User: The target is a DNA-binding MarR family transcriptional regulator from Actinomycetes: MPKQTREQRLLELVSAFTELGPAWVRWVHACLPAQTVSYPRLRLLSGLKCHEGGMTMKQLATALEVTPRRVTALVDALEEDGLVERFAHPGDGRSTVVVISKRGLAQHREAWTQHQDEVAVAFGDLSNADQEQLLAITYRLTDAFRARLEAKATVTNPEPAPESTIIRRNRRLRTAPPGIGA

The starting nanobody is: QVQLVESGGGSVQAGGSLRLSCAASGYTVSSLNNGWFRQAPGKEREGVAALYMGSFNQYYADSVKGRFTVSLDNAKNTVYLQMNSLKPEDTALYYCAAIPRYSPGSLTPETYEYWGQGTQVTVSA

This is the structural model for those sequences.
């Protein structure tokens, strides 16, 4: 058996993840049916689908683990396509609540299950035992990365300045209906 | 301290609908994964539905797929189980439960850390 130090193995894991990340992203995108919304947009619709009353832009940024600028871009694109609607928050008129539209629900239903099933095919080459181990390890690593990133942000700069100026179309926001937002 | 309190159980005729609510305190419902479990008399506790907040994936037992839907409401800090087309076989004590967000075993009762006391659902033929 080749002798590998713990240090050598840890560096090999760094290299393996460097290769895995882009390969995973390409696989996920390749599995999207033609004429569907992009994967990030589809994921945003998934979040809205399970949140009764919709989600604020801040809640979306936190849940998707992306910047506020990125959320705004995704919501703008989805709203332009009629897949989401935007309302003023009932308790804070400066906040925006995003709600999935009827058309957005239909598009999500059409694409999501098929896409997830096709993506999952790649894991079928692993044994059941390897699939279970991979699931446990992947969740443990994701939790560890999130915790470490939070610790670094708290020590370095707990409240960064606003990131950018975003060019938006002028739109009058409607007041959220009862049960939306808040 | 984390507390989960179920409500909305009751008696209904087969084919009817019920909506269970799980009011959470001590945590924000979107910060953990949330699950629904049930236990019929003389049977093992079994997973019914779960909502994983990292992926937004919903998991369902085969016996309820297409009939039950899990969702949440951030403003009310509440998790829901919408149960449609109820069958006598759905009669059980229903529990809500929560598990850390990055944990496997979405429908496995042994992995869930926080539990409610349960609400009874009875479906008459």
């Amino acid at each position: 058996m080749p002798k590998q130090t713990r240090e050598q193995r840890l560096l090999e894991l760094v290299s393996a993840f460097t290769e895995l990340g882009p390969a995973w992203v390409r696989w996920v995108h390749a599995c999207l049916p033609a004429q569907t919304v992009s994967y990030p947009r589809l994921r945003l619709l998934s979040g809205l689908k399970c949140h009764e009353g919709g989600m604020t832009m801040k809640q979306l940024a936190t849940a998707l683990e992306v910047t506020p600028r990125r959320v705004t871009a995704l919501v703008d694109a989805l709203e332009e396509d009629g897949l989401v609607e935007r309302f003023a928050h009932p308790g804070d008129g400066r906040s925006t609540v995003v709600v999935i539209s009827k058309r957005g629900l239909a598009q999500h239903r059409e694409a999501w299950t098929q896409h997830q099933d096709e993506v999952a095919v790649a894991f079928g080459d692993l044994s059941n035992a390897d699939q279970e181990q991979l699931l446990a390890i992947t969740y443990r690593l994701t939790d560890a990365f999130r915790a470490r990133l939070e610790a670094k942000a708290t020590v370095t700069n707990p409240e960064p300045a606003p990131e950018s100026t975003i060019i938006r179309r002028n739109r009058r926001l409607r007041t959220a209906p009862p049960g939306i937002g808040a | 301290q984390v507390q989960l309190v179920e409500s909305g159980g009751g008696s209904v005729q087969a084919g009817g609908s019920l909506r269970l609510s799980c009011a959470a305190s001590g945590y924000t419902v979107s910060s953990l994964n949330n699950g629904w479990f049930r236990q019929a008399p003389g049977k093992e506790r079994e997973g019914v539905a779960a909502l994983y907040m990292g992926s937004f994936n919903q998991y369902y037992a085969d016996s309820v797929k297409g009939r039950f839907t899990v969702s949440l409401d951030n403003a009310k800090n509440t998790v829901y189980l919408q149960m449609n087309s109820l069958k006598p076989e759905d009669t059980a004590l229903y529990y809500c439960a929560a598990i850390p967000r990055y944990s496997p075993g979405s429908l496995t009762p042994e992995t869930y850390e926080y539990w409610g006391q349960g609400t009874q659902v009875t479906v008459s033929a």

Where do they meet?

Reply: The site is mostly helical. Target residues around S46 to E52 meet the binder's CDR2 and framework, while those from L135 to R146 mainly meet CDR3. Numbering is sequential along each chain. All structures and binding effects here are computed, not measured.

User: In the binder's CDR3, Y102 rests against target Y139, T142, D143 and R146, S103 grazes Y139, and P104 meets L135, A136 and Y139. CDR2's M53 grazes target H51. What happens to binding with M53L, Y102H, S103K and P104F?

Reply: Predicted binding decreases. H102 keeps only target Y139, and F104 just brushes L135. Reduced packing along this helix is a likely cause, though no substitution is isolated.

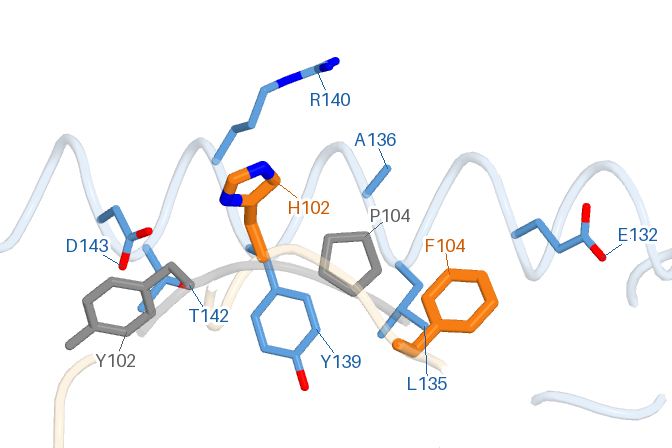
Y102H and P104F near target L135, Y139 and D143, with old side chains gray, new ones orange and target residues blue. The close-ups each come from a single predicted structure, whose polar contacts are dashed; some don't hold up in repeat predictions, and the text doesn't count them.

User: CDR2's S55 skims target W112, while binder Y102 lies along the Y139 helix. True or false: S55R with Y102G weakens binding.

Reply: True, it is predicted to become much weaker. G102 makes a backbone hydrogen bond to target D143, but the ring's packing is gone. R55 reaches target Y139 and sits near R146, so charge repulsion may contribute.

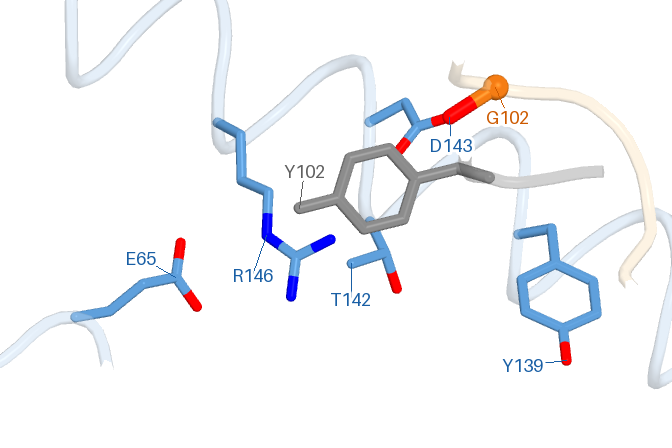
Y102G beside target Y139, T142, D143 and R146.

User: CDR2's L51 leans on target C50, and binder S103 grazes Y139. Is the L51V, S103L mutant a poorer binder than the running best?

Reply: Yes, poorer in the prediction. The shorter V51 hardly reaches C50, and L103 adds little. Binder Y52 and Y102 also stop packing against target Y139, losses that apparently outweigh gains elsewhere.

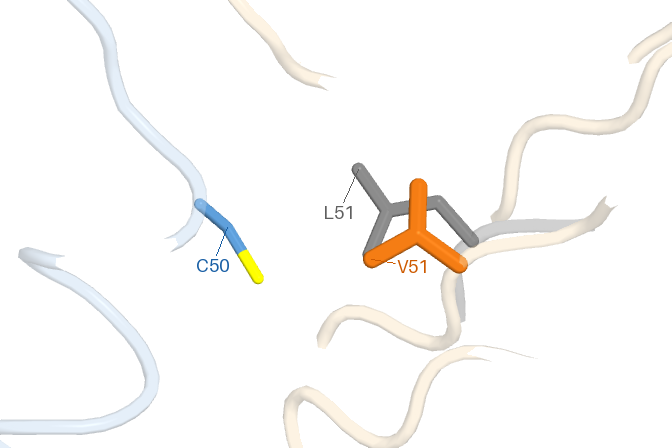
L51V beside target C50.

User: CDR2's F56 nestles among target S46, G47, C50, H51 and A63. Is F56Q bad news for binding?

Reply: Yes, the prediction is very bad news, with no reliable bound arrangement. Flexible, polar glutamine probably cannot replace a broad ring lying against the surface that G47 leaves open.

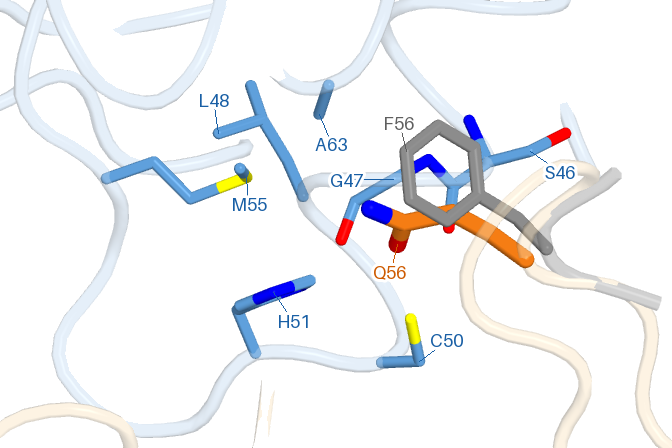
F56Q, overlaid on the earlier pose, near target S46, G47 and H51.

User: Besides F56 and P104 in their patches, the binder has S30 in CDR1 brushing target H51, and R101 in CDR3 without a steady partner. Following S30D, F56Q, R101L and P104A, how does it compare with the running best?

Reply: It is predicted to bind far worse and cannot be placed with confidence. F56Q does that alone, so the other substitutions' effects stay hidden.

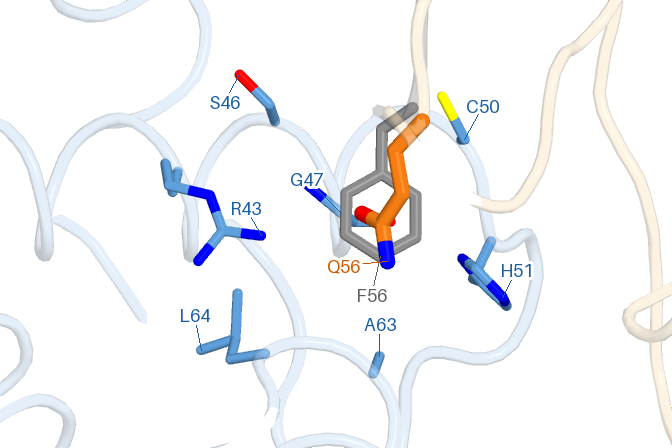
F56Q with target S46, G47, C50 and A63.

User: Binder L51 contacts target C50, and S103 only skims Y139. How would L51F with S103D change the interaction?

Reply: It would be expected to weaken greatly. No dependable pose emerges, so contacts cannot tell us whether bulk or charge is responsible.

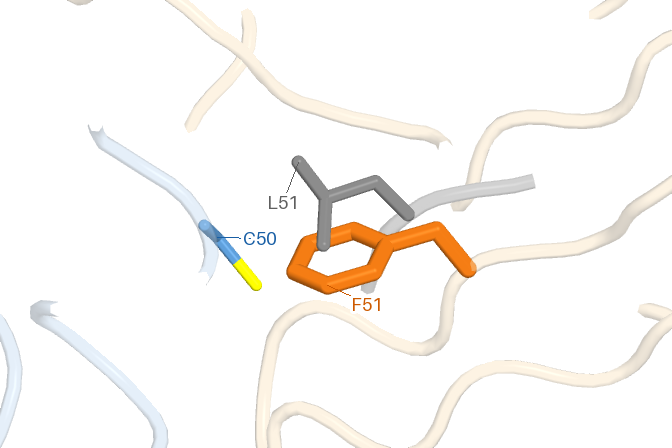
L51F beside target C50.

User: CDR2's Y52 lies against target Y139. Suppose Y52G is introduced: what happens to binding?

Reply: Predicted binding drops sharply, leaving the pose uncertain. Glycine removes the side chain and may also loosen the loop carrying F56.

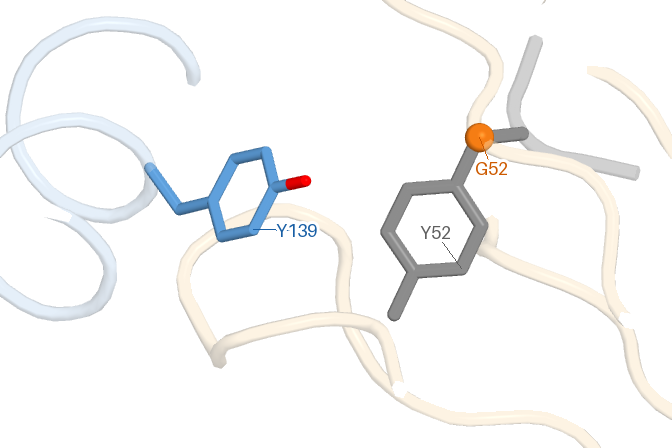
Y52G beside target Y139.

User: Binder S103 has just that glancing contact with target Y139. True or false: S103D alone makes a weaker binder.

Reply: True, far weaker as modelled, with no trustworthy pose. So faint a contact does not explain this, although an acid may be unwelcome near the helix bearing target D143.

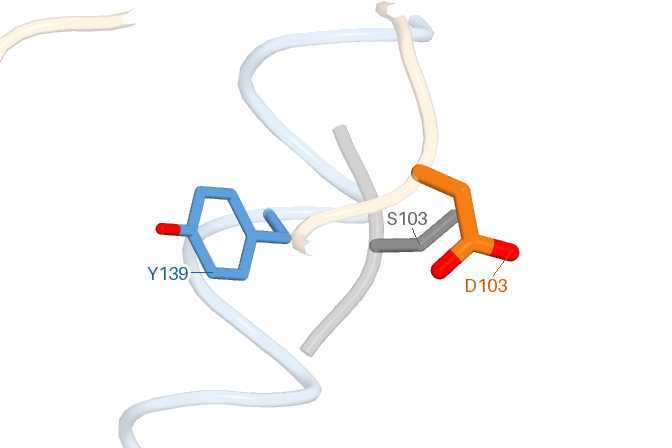
S103D, overlaid on the earlier pose, beside target Y139.

User: CDR2's N57 lightly touches target W112 and Q116. Is the N57I mutant a poorer binder than the running best?

Reply: No, it is a better predicted binder and becomes the running best. I57 packs against Q116, and binder Q58 gains target C50, though F56 loses A63. A branched hydrocarbon probably fits the nonpolar stretch of Q116 better than asparagine does.

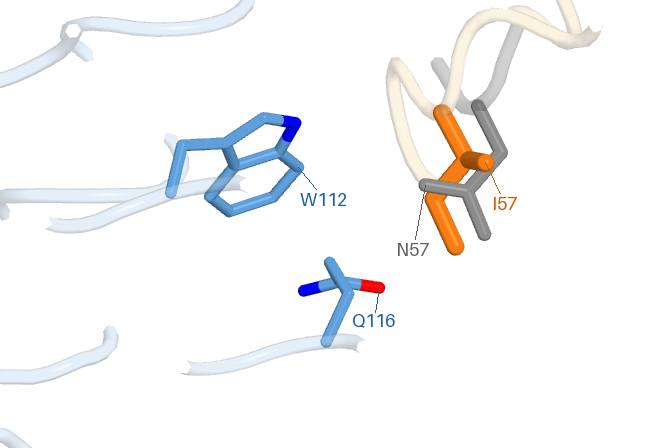
N57I beside target W112 and Q116.

User: With I57 carried forward, binder F56 rests on target S46, G47 and H51. Is F56E bad news?

Reply: Yes, computed binding is far worse, and no pose is convincing. Glutamate probably sacrifices the ring's packing while bringing a charge that is costly to bury.

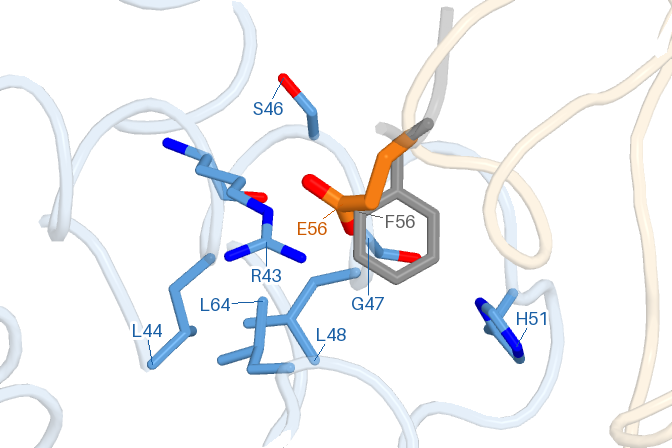
F56E, overlaid on the earlier pose, near target S46, G47 and H51.

User: Binder L51 meets target C50, I57 meets Q116, Y102 covers T142, D143 and R146, and S103 grazes Y139. Following L51R, I57D, Y102F and S103D, how does binding compare?

Reply: It is predicted to be far worse, without a reliable placement. Two hydrophobic contact residues become charged, but S103D could account for the loss by itself.

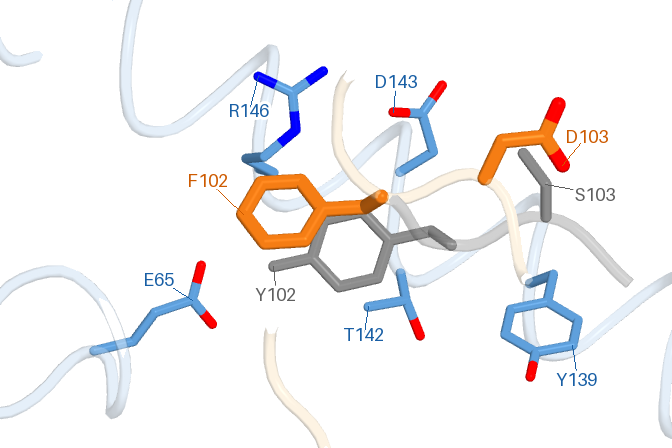
Y102F and S103D, overlaid on the earlier pose, near target Y139, D143 and R146.

User: Starting from those same contacts, how would L51F, I57V, Y102P and S103D change the interaction?

Reply: They would weaken it greatly, by the prediction. F51 still meets target C50 and P102 meets T142 and D143, but V57 scarcely reaches Q116. That lost packing and D103 are both plausible causes.

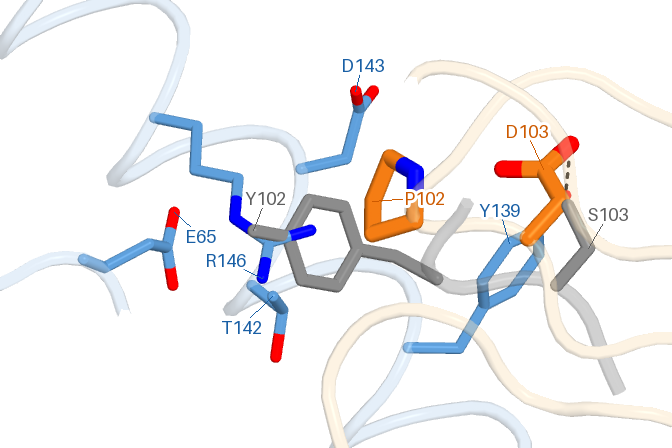
Y102P and S103D near target Y139, T142 and D143.

User: In the running best, Y52 only brushes target Y139, while Y102 covers T142, D143 and R146. What happens to binding with Y52N and Y102S?

Reply: Predicted binding increases, and both are kept. N52 hydrogen-bonds to target Y139, S102 sits against D143, and binder Q58 and the F56 backbone gain hydrogen bonds to target S46. Smaller polar residues may let the loops settle without glycine's floppiness, though neither substitution earns separate credit.

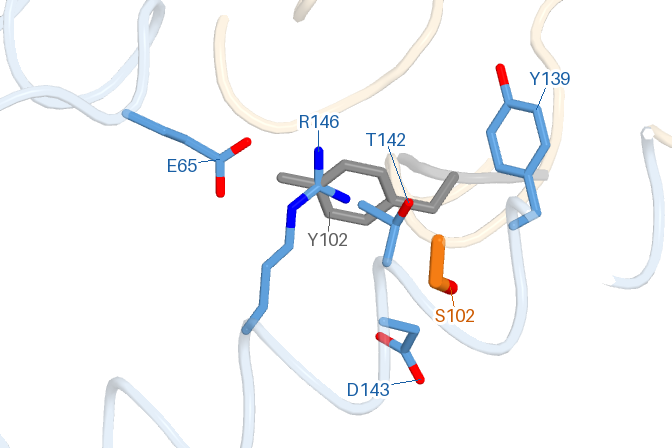
Y102S near target Y139, D143 and R146.

User: CDR2's Q58 now bonds to target S46 and contacts C50, while binder S103 grazes Y139. N34 in CDR1 and S106 in CDR3 lack steady target partners. True or false: N34H, Q58T, S103R and S106L weaken binding.

Reply: False, modelled binding strengthens, making this the running best. The new side chains make little or no target contact, so they offer no direct explanation. The effect may be indirect: binder S102 gains packing with target Y139 and a hydrogen bond to R146, and P104 gains L135.

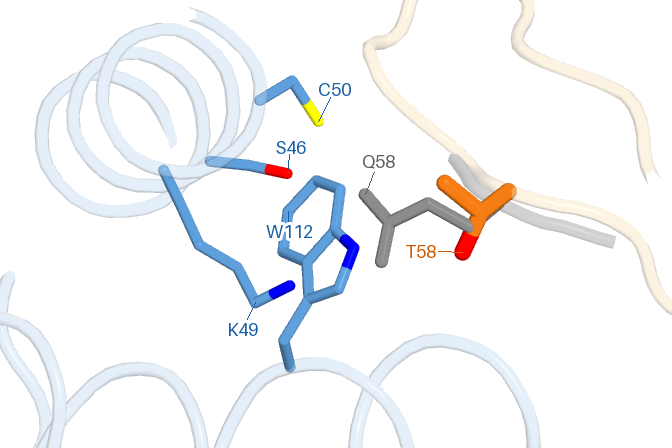
Q58T near target S46, K49, C50 and W112.

User: Binder F56 lies against target S46, G47, H51 and A63, its backbone bonding to S46, and R103 skims Y139. Is the F56N, R103K mutant a poorer binder?

Reply: Yes, it is predicted to be poorer. N56 retains only target G47, and binder I57 and N74 lose their contacts with Q116 and Q59. K103 still skims Y139, so the missing ring seems the likelier cause.

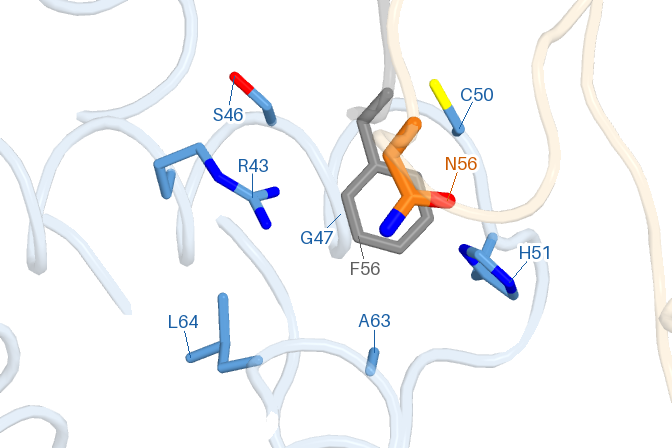
F56N near target S46, G47, H51 and A63.

User: Binder S55 lightly touches target R43 and W112. Is S55D bad news for binding?

Reply: Yes, predicted binding falls. D55 forms no salt bridge with R43, and neighbouring F56 loses its backbone hydrogen bond to target S46, suggesting that aspartate disturbs the loop.

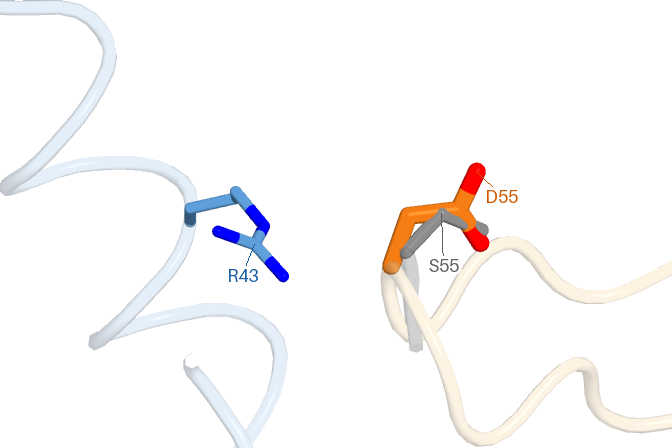
S55D beside target R43.

User: Binder F56 occupies its patch around target G47, while S102 contacts Y139 and hydrogen-bonds to D143 and R146. How would F56L with S102M change the interaction?

Reply: It would be expected to weaken sharply. L56 keeps packing with target S46 and G47 but loses H51, A63 and the backbone bond. M102 lies along Y139, T142 and D143 without serine's hydrogen bonds. Hydrophobicity alone seems insufficient, though the two effects cannot be separated.

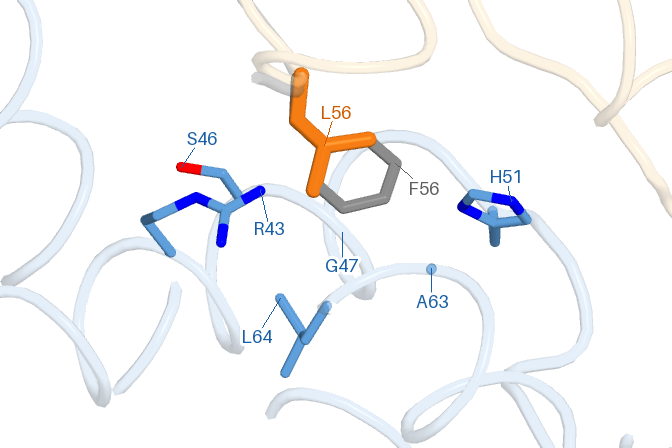
F56L near target S46, G47, H51 and A63.

User: Which design is best overall?

Reply: The one carrying N34H, Y52N, N57I, Q58T, Y102S, S103R and S106L has a confidently modelled interface and is predicted to bind far better than the start: QVQLVESGGGSVQAGGSLRLSCAASGYTVSSLNHGWFRQAPGKEREGVAALNMGSFITYYADSVKGRFTVSLDNAKNTVYLQMNSLKPEDTALYYCAAIPRSRPGLLTPETYEYWGQGTQVTVSA

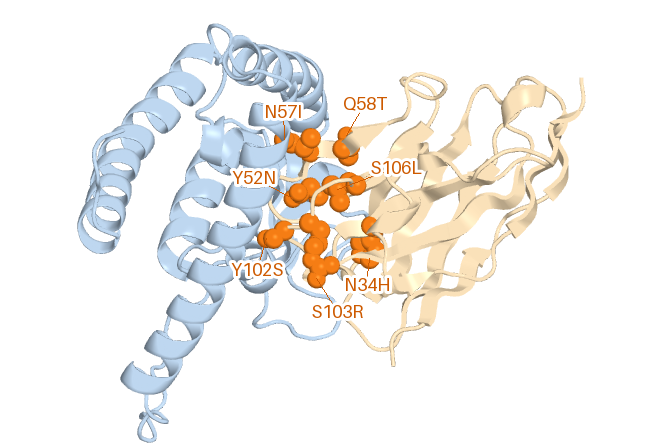
The final complex, with the target pale blue, the binder pale orange and side chains differing from the start as orange spheres.

User: What does this target want from a binder?

Reply: In CDR2, the predictions favor aromatic F56 against target S46, G47, H51 and A63, supported by hydrophobic L51 on C50 and I57 on Q116. The unchanged framework holds target E52 through a salt bridge from R19 and hydrogen bonds from S71 and the L72 backbone.

Along the target's Y139 helix, they favor small, polar S102, introduced together with N52 and bonding to D143 and R146, plus compact P104 against L135 and Y139. They disfavor losing the binder's F56 ring, glycine at 52, and aspartate at 55 or 103, even though those last two positions hardly contact the target.